# Editing a nanobody against a YgiT-type zinc finger protein

The target is a YgiT-type zinc finger domain-containing protein from Paenibacillaceae.

Target sequence: MTITCTCGSVMRLSLRTLIYSSKVEINNVPIYTCESCHRSEVFSAVKGDLTSLIEHIADSQDEPSKIRFDECNELAFLLMKASDQELLHESLMNIIEERINELLDMLLLAKSLNDPAWVEELRGRLRQISDHYVISGTLGRDH

Starting nanobody, numbered sequentially like the target: EVQLVESGGGVVQPGGSLRLSCVASRITLGPYAMAWYRQTPGNQRDWLATISPSGKTLYADSVKGRFTVSRDNAKNTVYLQMNSLRPEDTALYYCRDLQTGYWGQGTLVTVSS

Predicted complex (target, then binder):
């Protein structure tokens, strides 16, 4: 996964740790870094969730010292799983399909337990996956 | 980095009780569904109970009426109260965060006469 830097060189996507207010580590943030000039930028598709997380930390008095961004954003979760599963030689599309199936299985469970708040959370996570892959044209399935 | 830590296992007589705890290290943007499993050597992990974010519960038939799952969201902790324990309940007990798929390391329960 690459894009072009303003300097003309390749930027590569990786998971990085951000330090907020010199105290809070935010792990597994998708960040593009330029191979030449070392400029970095947050993956645009996750900026909204990252901003919301930072605002939550700024408003909270009992913030943890370490926070995993992959727990609140499905694109970060998928990138983390892809990194972990490269030793198992799984394709990115298989990782995405497995996650969608896991979320759908949990959605069926949430409906059977009559838990509407959990239903809405799971629908939101599914939308994070479909909106970004359908819009970019990177999904192997047009559903 | 360990996200889930189970505790409370031990040796107990048949008919006895134990309470297991599972502490999750995470930002509390909202509770997640959590589940308990157990595993004996050479076997797959068996699902026991699930607790939804709002506290709704589901149990496997083998433990229904004997085991109770509960949660304390302020402490990011899930509990498994095990009553009327039998020798066949001897296993490693795991909690699992169903949202991320992560497992704890397990806590051993031995039920022996």
């Amino acid at each position: 996964m690459t894009i072009t830097c303003t300097c003309g060189s390749v930027m590569r996507l990786s998971l990085r740790t951000l330090i907020y207010s010199s105290k809070v580590e935010i792990n597994n943030v998708p960040i593009y870094t330029c191979e030449s000039c070392h400029r970095s930028e947050v993956f645009s598709a996750v900026k909204g969730d990252l901003t919301s997380l930072i605002e939550h930390i700024a408003d909270s008095q009992d913030e943890p010292s370490k926070i995993r961004f992959d727990e609140c954003n499905e694109l970060a979760f998928l990138l983390m799983k892809a990194s972990d599963q490269e030793l198992l030689h799984e394709s990115l599309m298989n990782i995405i399909e497995e996650r969608i199936n896991e979320l759908l299985d949990m959605l069926l469970l949430a409906k059977s337990l009559n838990d509407p708040a959990w239903v809405e959370e799971l629908r939101g996570r599914l939308r994070q996956i479909s909106d970004h892959y359908v819009i970019s044209g990177t999904l192997g399935r047009d559903h | 980095e360990v996200q889930l830590v189970e505790s409370g296992g031990g040796v107990v007589q048949p008919g006895g009780s134990l309470r297991l705890s599972c502490v999750a290290s995470r930002i509390t943007l909202g509770p997640y569904a959590m589940a308990w499993y157990r595993q004996t050597p050479g076997n797959q992990r068996d699902w026991l109970a699930t607790i939804s974010p709002s506290g709704k519960t589901l149990y496997a038939d083998s433990v229904k009426g004997r085991f109770t799952v509960s949660r304390d969201n302020a402490k990011n902790t899930v509990y498994l109260q095990m009553n009327s324990l039998r020798p066949e309940d001897t296993a490693l007990y795991y909690c699992r965060d169903l949202q991320t798929g992560y497992w704890g390391q397990g806590t051993l329960v031995t039920v022996s006469s």

All structures and outcomes here are computed predictions, and none has been verified by measurement.

## Step 1: R26L, S54G and L98F

Are R26L, S54G and L98F together expected to raise or lower affinity? They are expected to lower it sharply, so the starting design remains the baseline.

The edits remove binder Arg26's salt bridge to target Glu71 and Ser54's hydrogen bond to target Asp115, and enlarge CDR3's Leu98 beside target Met106 and Leu109. No reliable pose emerges, and the blame cannot be divided.

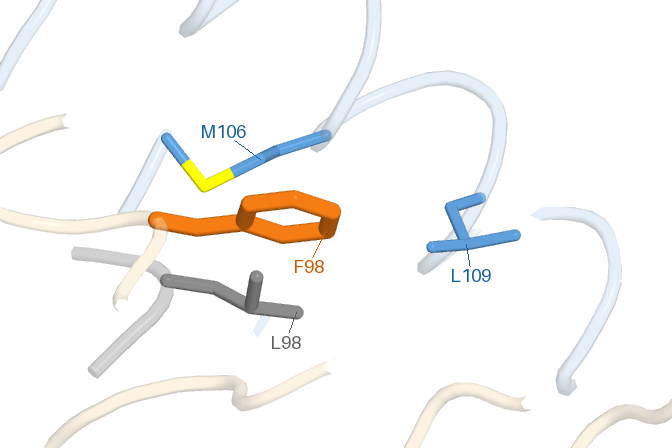
L98F near target Met106 and Leu109, with the old side chain gray, the new one orange and target residues blue, as in all close-ups. Here and below, any dashes link polar atoms that lie close in one sampled model; the discussion ignores those that don't recur across predictions.

## Step 2: I27N and K56L

Do I27N and K56L damage binding? No, predicted binding improves, and both join the baseline.

In CDR1, Ile27 lay against target Ile67, whereas Asn27 only brushes target Glu71. In CDR2, Leu56 gives up lysine's hydrogen bond to the target's Asn114 backbone and rests against its Leu113 and Asp115. Leucine plausibly suits a hydrophobic neighbor, but either edit could explain the gain.

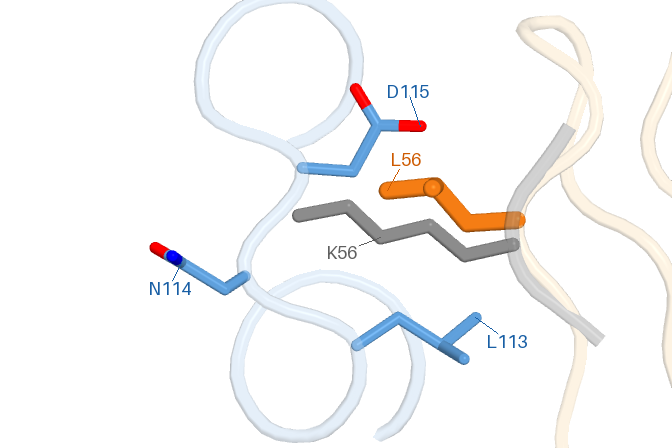
K56L with target Leu113, Asn114 and Asp115.

## Step 3: N27T

How does N27T alter recognition of the target? Predicted recognition is about the same, and Asn27 stays.

Both small polar side chains just graze target Glu71, so little seems to separate them.

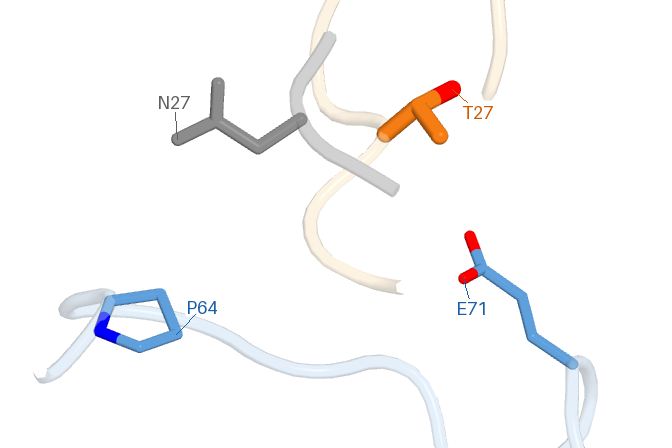
N27T with target Pro64 and Glu71.

## Step 4: T50K

Would the T50K variant be preferred over the baseline? Yes, it is predicted to bind better and becomes the baseline.

CDR2's Thr50 scarcely reaches target Leu109, while Lys50 packs against it, probably through its long hydrocarbon stem. The gain comes despite a lost hydrogen bond between binder Ser52 and target Asp115.

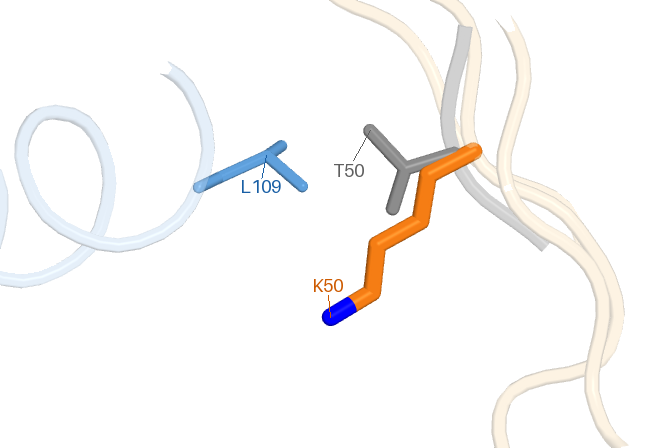
T50K with target Leu109.

## Step 5: L29V, A33S and L56S

Should L29V, A33S and L56S strengthen or weaken affinity? They are expected to weaken it greatly and are dropped.

Binder Leu29 nestles among target Leu53, Ile67, Glu71 and Cys72, while Ala33 meets target Trp118 and Leu56 meets target Leu113. Shorter or more polar replacements probably erode this packing, though the variant cannot be placed reliably enough to tell.

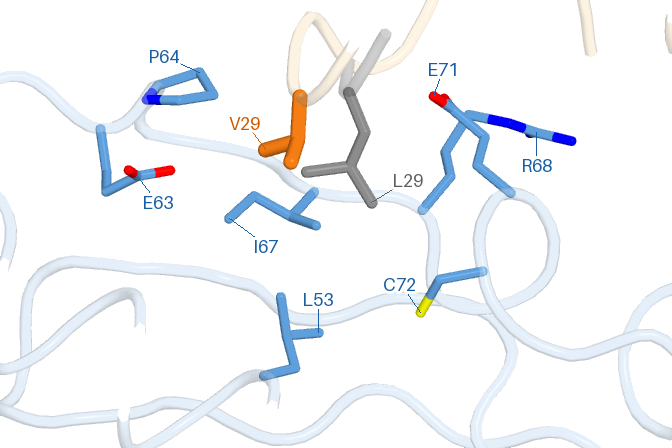
L29V overlaid on the baseline pose, near target Leu53, Ile67, Glu71 and Cys72.

## Step 6: P53S and Q99E

Do P53S and Q99E harm binding? Yes, predicted binding suffers badly, and neither is kept.

Binder Pro53 lies against target Trp118, and binder Gln99 hydrogen-bonds through its backbone to target Arg99. The variant finds no convincing pose. Losing proline's ring could be responsible, as could adding negative charge near target Glu71 and Glu74.

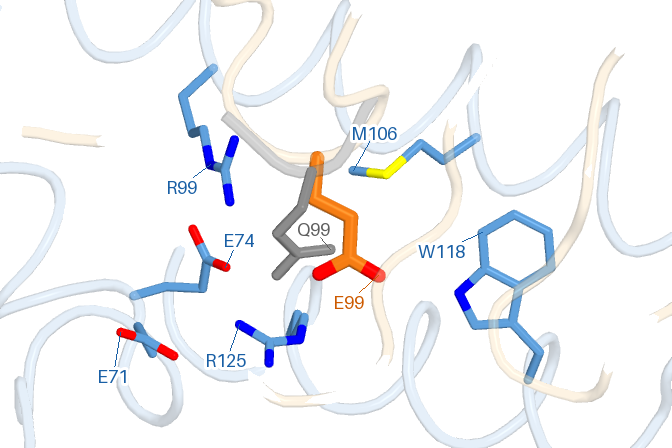
Q99E overlaid on the baseline pose, near target Glu71, Glu74, Arg99 and Arg125.

## Step 7: T28W and S52I

How do T28W and S52I affect recognition? In the prediction it becomes far worse, so the baseline holds.

Binder Thr28 lies along the target strand from Lys66 to Arg68, hydrogen-bonding to Glu71 and the Arg68 backbone. Binder Ser52 sits against target Trp118. Both edits trade a hydroxyl for bulk, which may crowd these sites, and the modelled placement becomes uncertain.

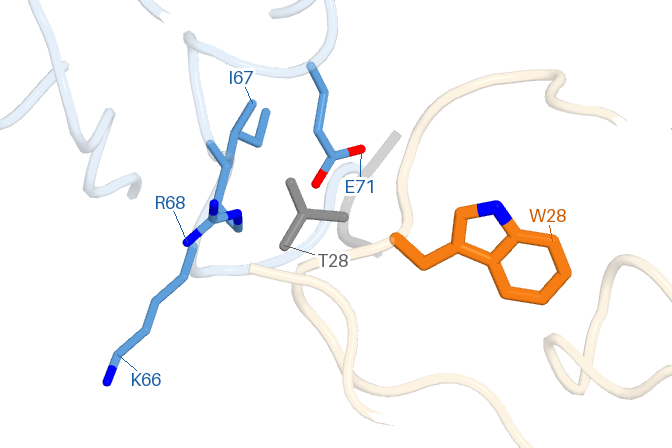
T28W overlaid on the baseline pose, near target Lys66, Ile67, Arg68 and Glu71.

## Step 8: Q99G

Would Q99G be preferred for engaging the target? No, the baseline is predicted to bind far better.

Glycine could still make binder Gln99's backbone hydrogen bond to target Arg99, yet no dependable pose appears. Removing the side chain may leave CDR3 too flexible.

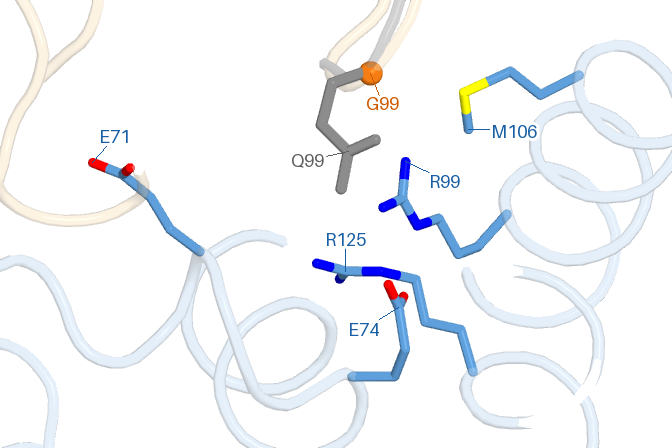
Q99G overlaid on the baseline pose, near target Glu71, Arg99 and Arg125.

## Step 9: Y32H and K50T

Are Y32H and K50T expected to enhance or reduce affinity? They are expected to reduce it, and the pair is set aside.

CDR1's His32 still touches target Glu71 but lacks tyrosine's hydrogen bond to it, while Thr50 falls back from target Leu109. Step 4 makes that retreat the likelier cause.

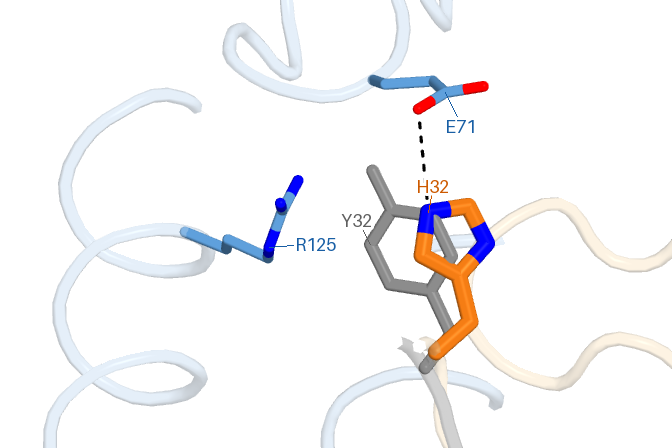
Y32H with target Glu71 and Arg125.

## Step 10: L56I and Y102R

Do L56I and Y102R impair binding? They do, severely in the prediction, and both are discarded.

Isoleucine reshapes the side chain that rests on target Leu113 and Asp115. CDR3's Tyr102 skims target Lys81, which might repel an arginine. Without a trustworthy pose, neither explanation can be confirmed.

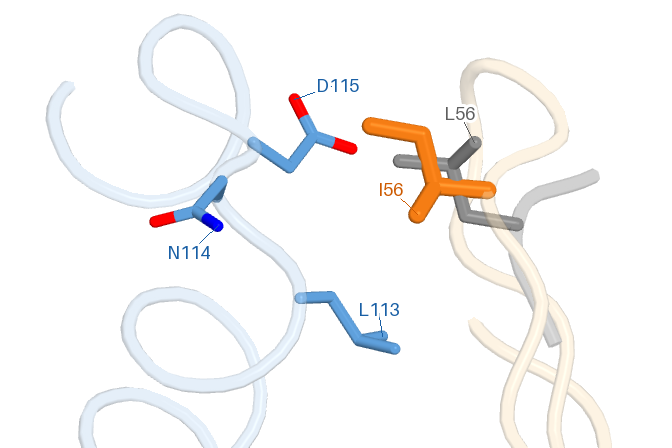
L56I with target Leu113, Asn114 and Asp115.

## Step 11: N27I

How does N27I change recognition? Predicted recognition deteriorates steeply, so Asn27 remains.

Asparagine's faint contact with target Glu71 does not explain why the variant loses a credible pose. The starting design accommodated Ile27, so the preference here seems to depend on the other edits.

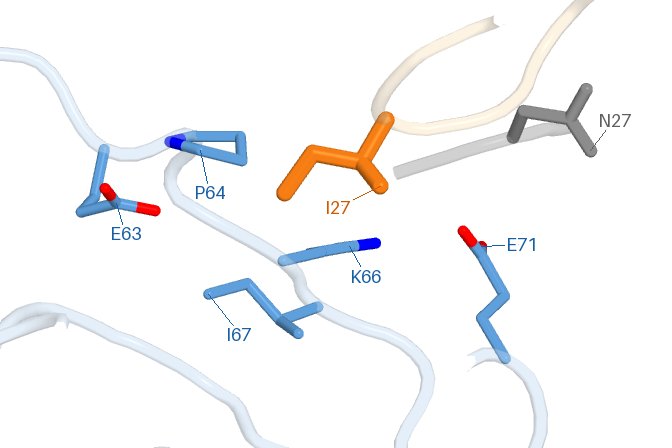
N27I overlaid on the baseline pose, near target Pro64, Ile67 and Glu71.

## Step 12: Y32H

Would Y32H alone be preferred over the baseline? Yes, it is predicted to bind better and is carried forward.

With Lys50 present, His32 keeps tyrosine's packing and hydrogen bond with target Glu71, and binder Gln99 gains a hydrogen bond to that residue's backbone. The smaller ring may allow a better fit. This also points to K50T as the liability in step 9.

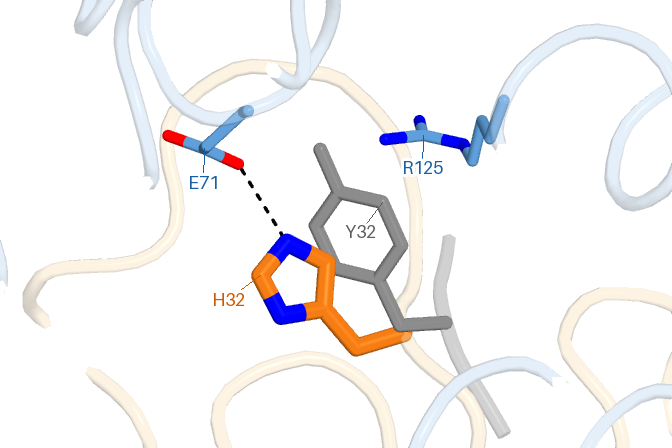
Y32H with target Glu71 and Arg125.

## Step 13: L98I

Is L98I expected to increase or decrease affinity? A large decrease is expected, and the baseline stands.

Both isomers pack against target Met106, but distant binder Thr28 loses contact with target Lys66 and hydrogen bonds to Arg68 and Glu71. Isoleucine's branching near the backbone may shift how the nanobody sits.

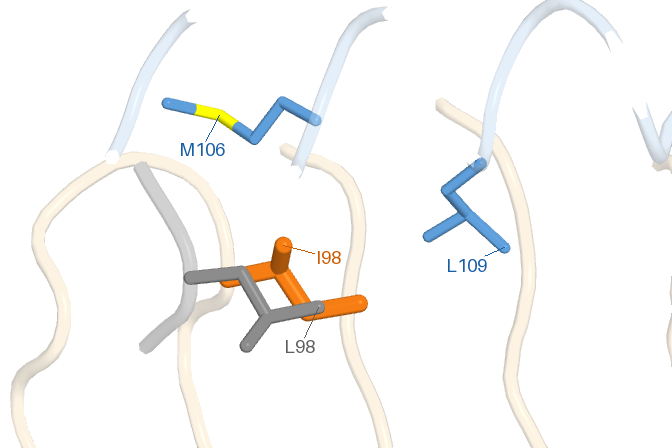
L98I with target Met106 and Leu109.

## Step 14: L98I and T100M

Do L98I and T100M damage binding? Yes, predicted binding suffers, and they are not adopted.

Met100 keeps threonine's contact with target Phe77 and also reaches target Glu71, while binder Gln99 gains a hydrogen bond to target Trp118. Binder Thr28 suffers the same losses as before. The setback is milder than with L98I alone, suggesting that methionine partly compensates.

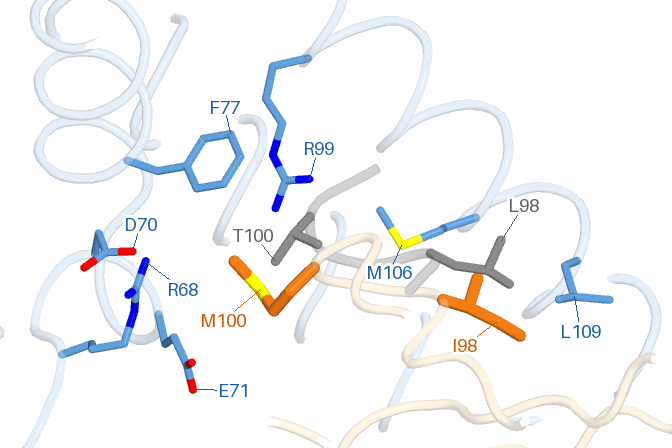
T100M and L98I with target Glu71, Phe77 and Met106.

## Step 15: S54N and L98I

How do S54N and L98I alter recognition? It is predicted to worsen greatly, leaving the baseline unchanged.

CDR2's Asn54 retains serine's hydrogen bond to target Asp115 and adds packing there. Ile98 still meets target Met106, but binder Thr28 slips off the target strand. The extra packing evidently offers no rescue.

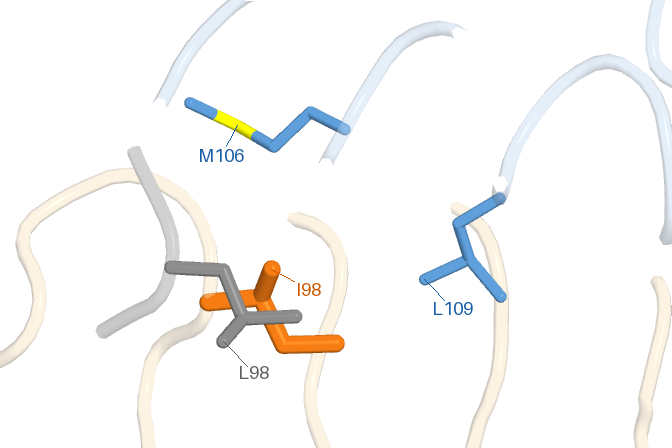
L98I with target Met106 and Leu109.

## Step 16: S54N

Would S54N by itself be preferred? No, the baseline is predicted to bind better and keeps Ser54.

The hydrogen bond to target Asp115 survives, but binder Leu56 loses contact with that residue. The larger amide may fit less neatly against this target loop.

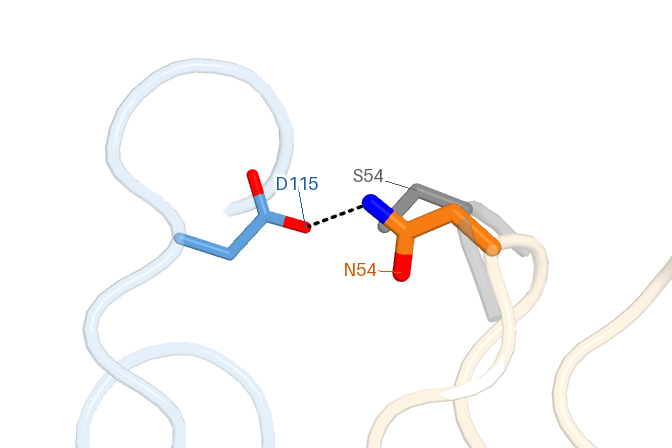
S54N with target Asp115.

## Step 17: L98I, Q99L and T100Q

Are L98I, Q99L and T100Q expected to enhance or reduce affinity? They are expected to enhance it, and all three enter the baseline.

Ile98 stays against target Met106. Leu99 keeps the backbone hydrogen bond to target Arg99 and trades glutamine's bond to the target's Glu71 backbone for packing on its Arg125. Gln100 retains the contact with target Phe77 and adds hydrogen bonds to target Arg68 and Asp70.

Binder Thr28 again leaves the strand, now touching target Pro64, and binder Ser52 regains its bond to target Asp115. The new CDR3 contacts may offset Thr28's losses, though neither Q99L nor T100Q is tested alone.

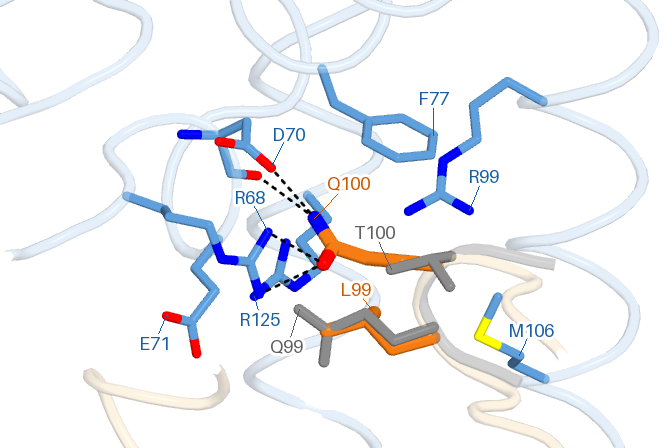
T100Q and Q99L with target Arg68, Asp70, Phe77, Arg99 and Arg125.

## What this target wants

The best design carries I27N, Y32H, T50K, K56L, L98I, Q99L and T100Q. It has a confidently modelled interface and is predicted to bind far better than the start.

Its sequence is: EVQLVESGGGVVQPGGSLRLSCVASRNTLGPHAMAWYRQTPGNQRDWLAKISPSGLTLYADSVKGRFTVSRDNAKNTVYLQMNSLRPEDTALYYCRDILQGYWGQGTLVTVSS

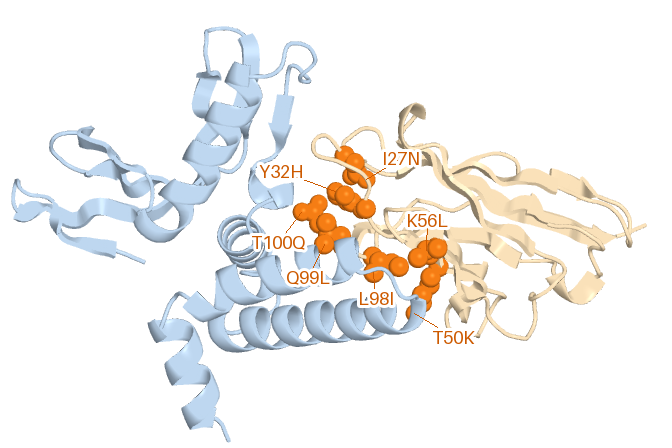
The final complex, with the target pale blue, the binder pale orange and side chains that differ from the start as orange spheres.

In CDR1, the predictions favor hydrogen bonds from Thr28 and His32 to target Glu71, Leu29 among the target's Leu53, Ile67 and Cys72, and a small polar residue at 27. Binder Ala33, Ser52 and Pro53 meet target Trp118 with compact side chains.

Along CDR2, they favor Lys50's reach to target Leu109, Leu56 against target Leu113, and a small hydrogen-bonding serine at 54 facing target Asp115. In CDR3, they favor Ile98, Leu99 and Gln100 as a set, combining packing on target Met106, Arg125 and Phe77 with hydrogen bonds to target Arg68, Asp70 and Arg99.

The predictions argue against glycine at binder position 99, asparagine at 54, restoring Ile27 or Thr50, and L98I without its partners. Bulk at 28 and 52 and trimming at 29 and 56 also look risky, although those edits are tried only in combinations.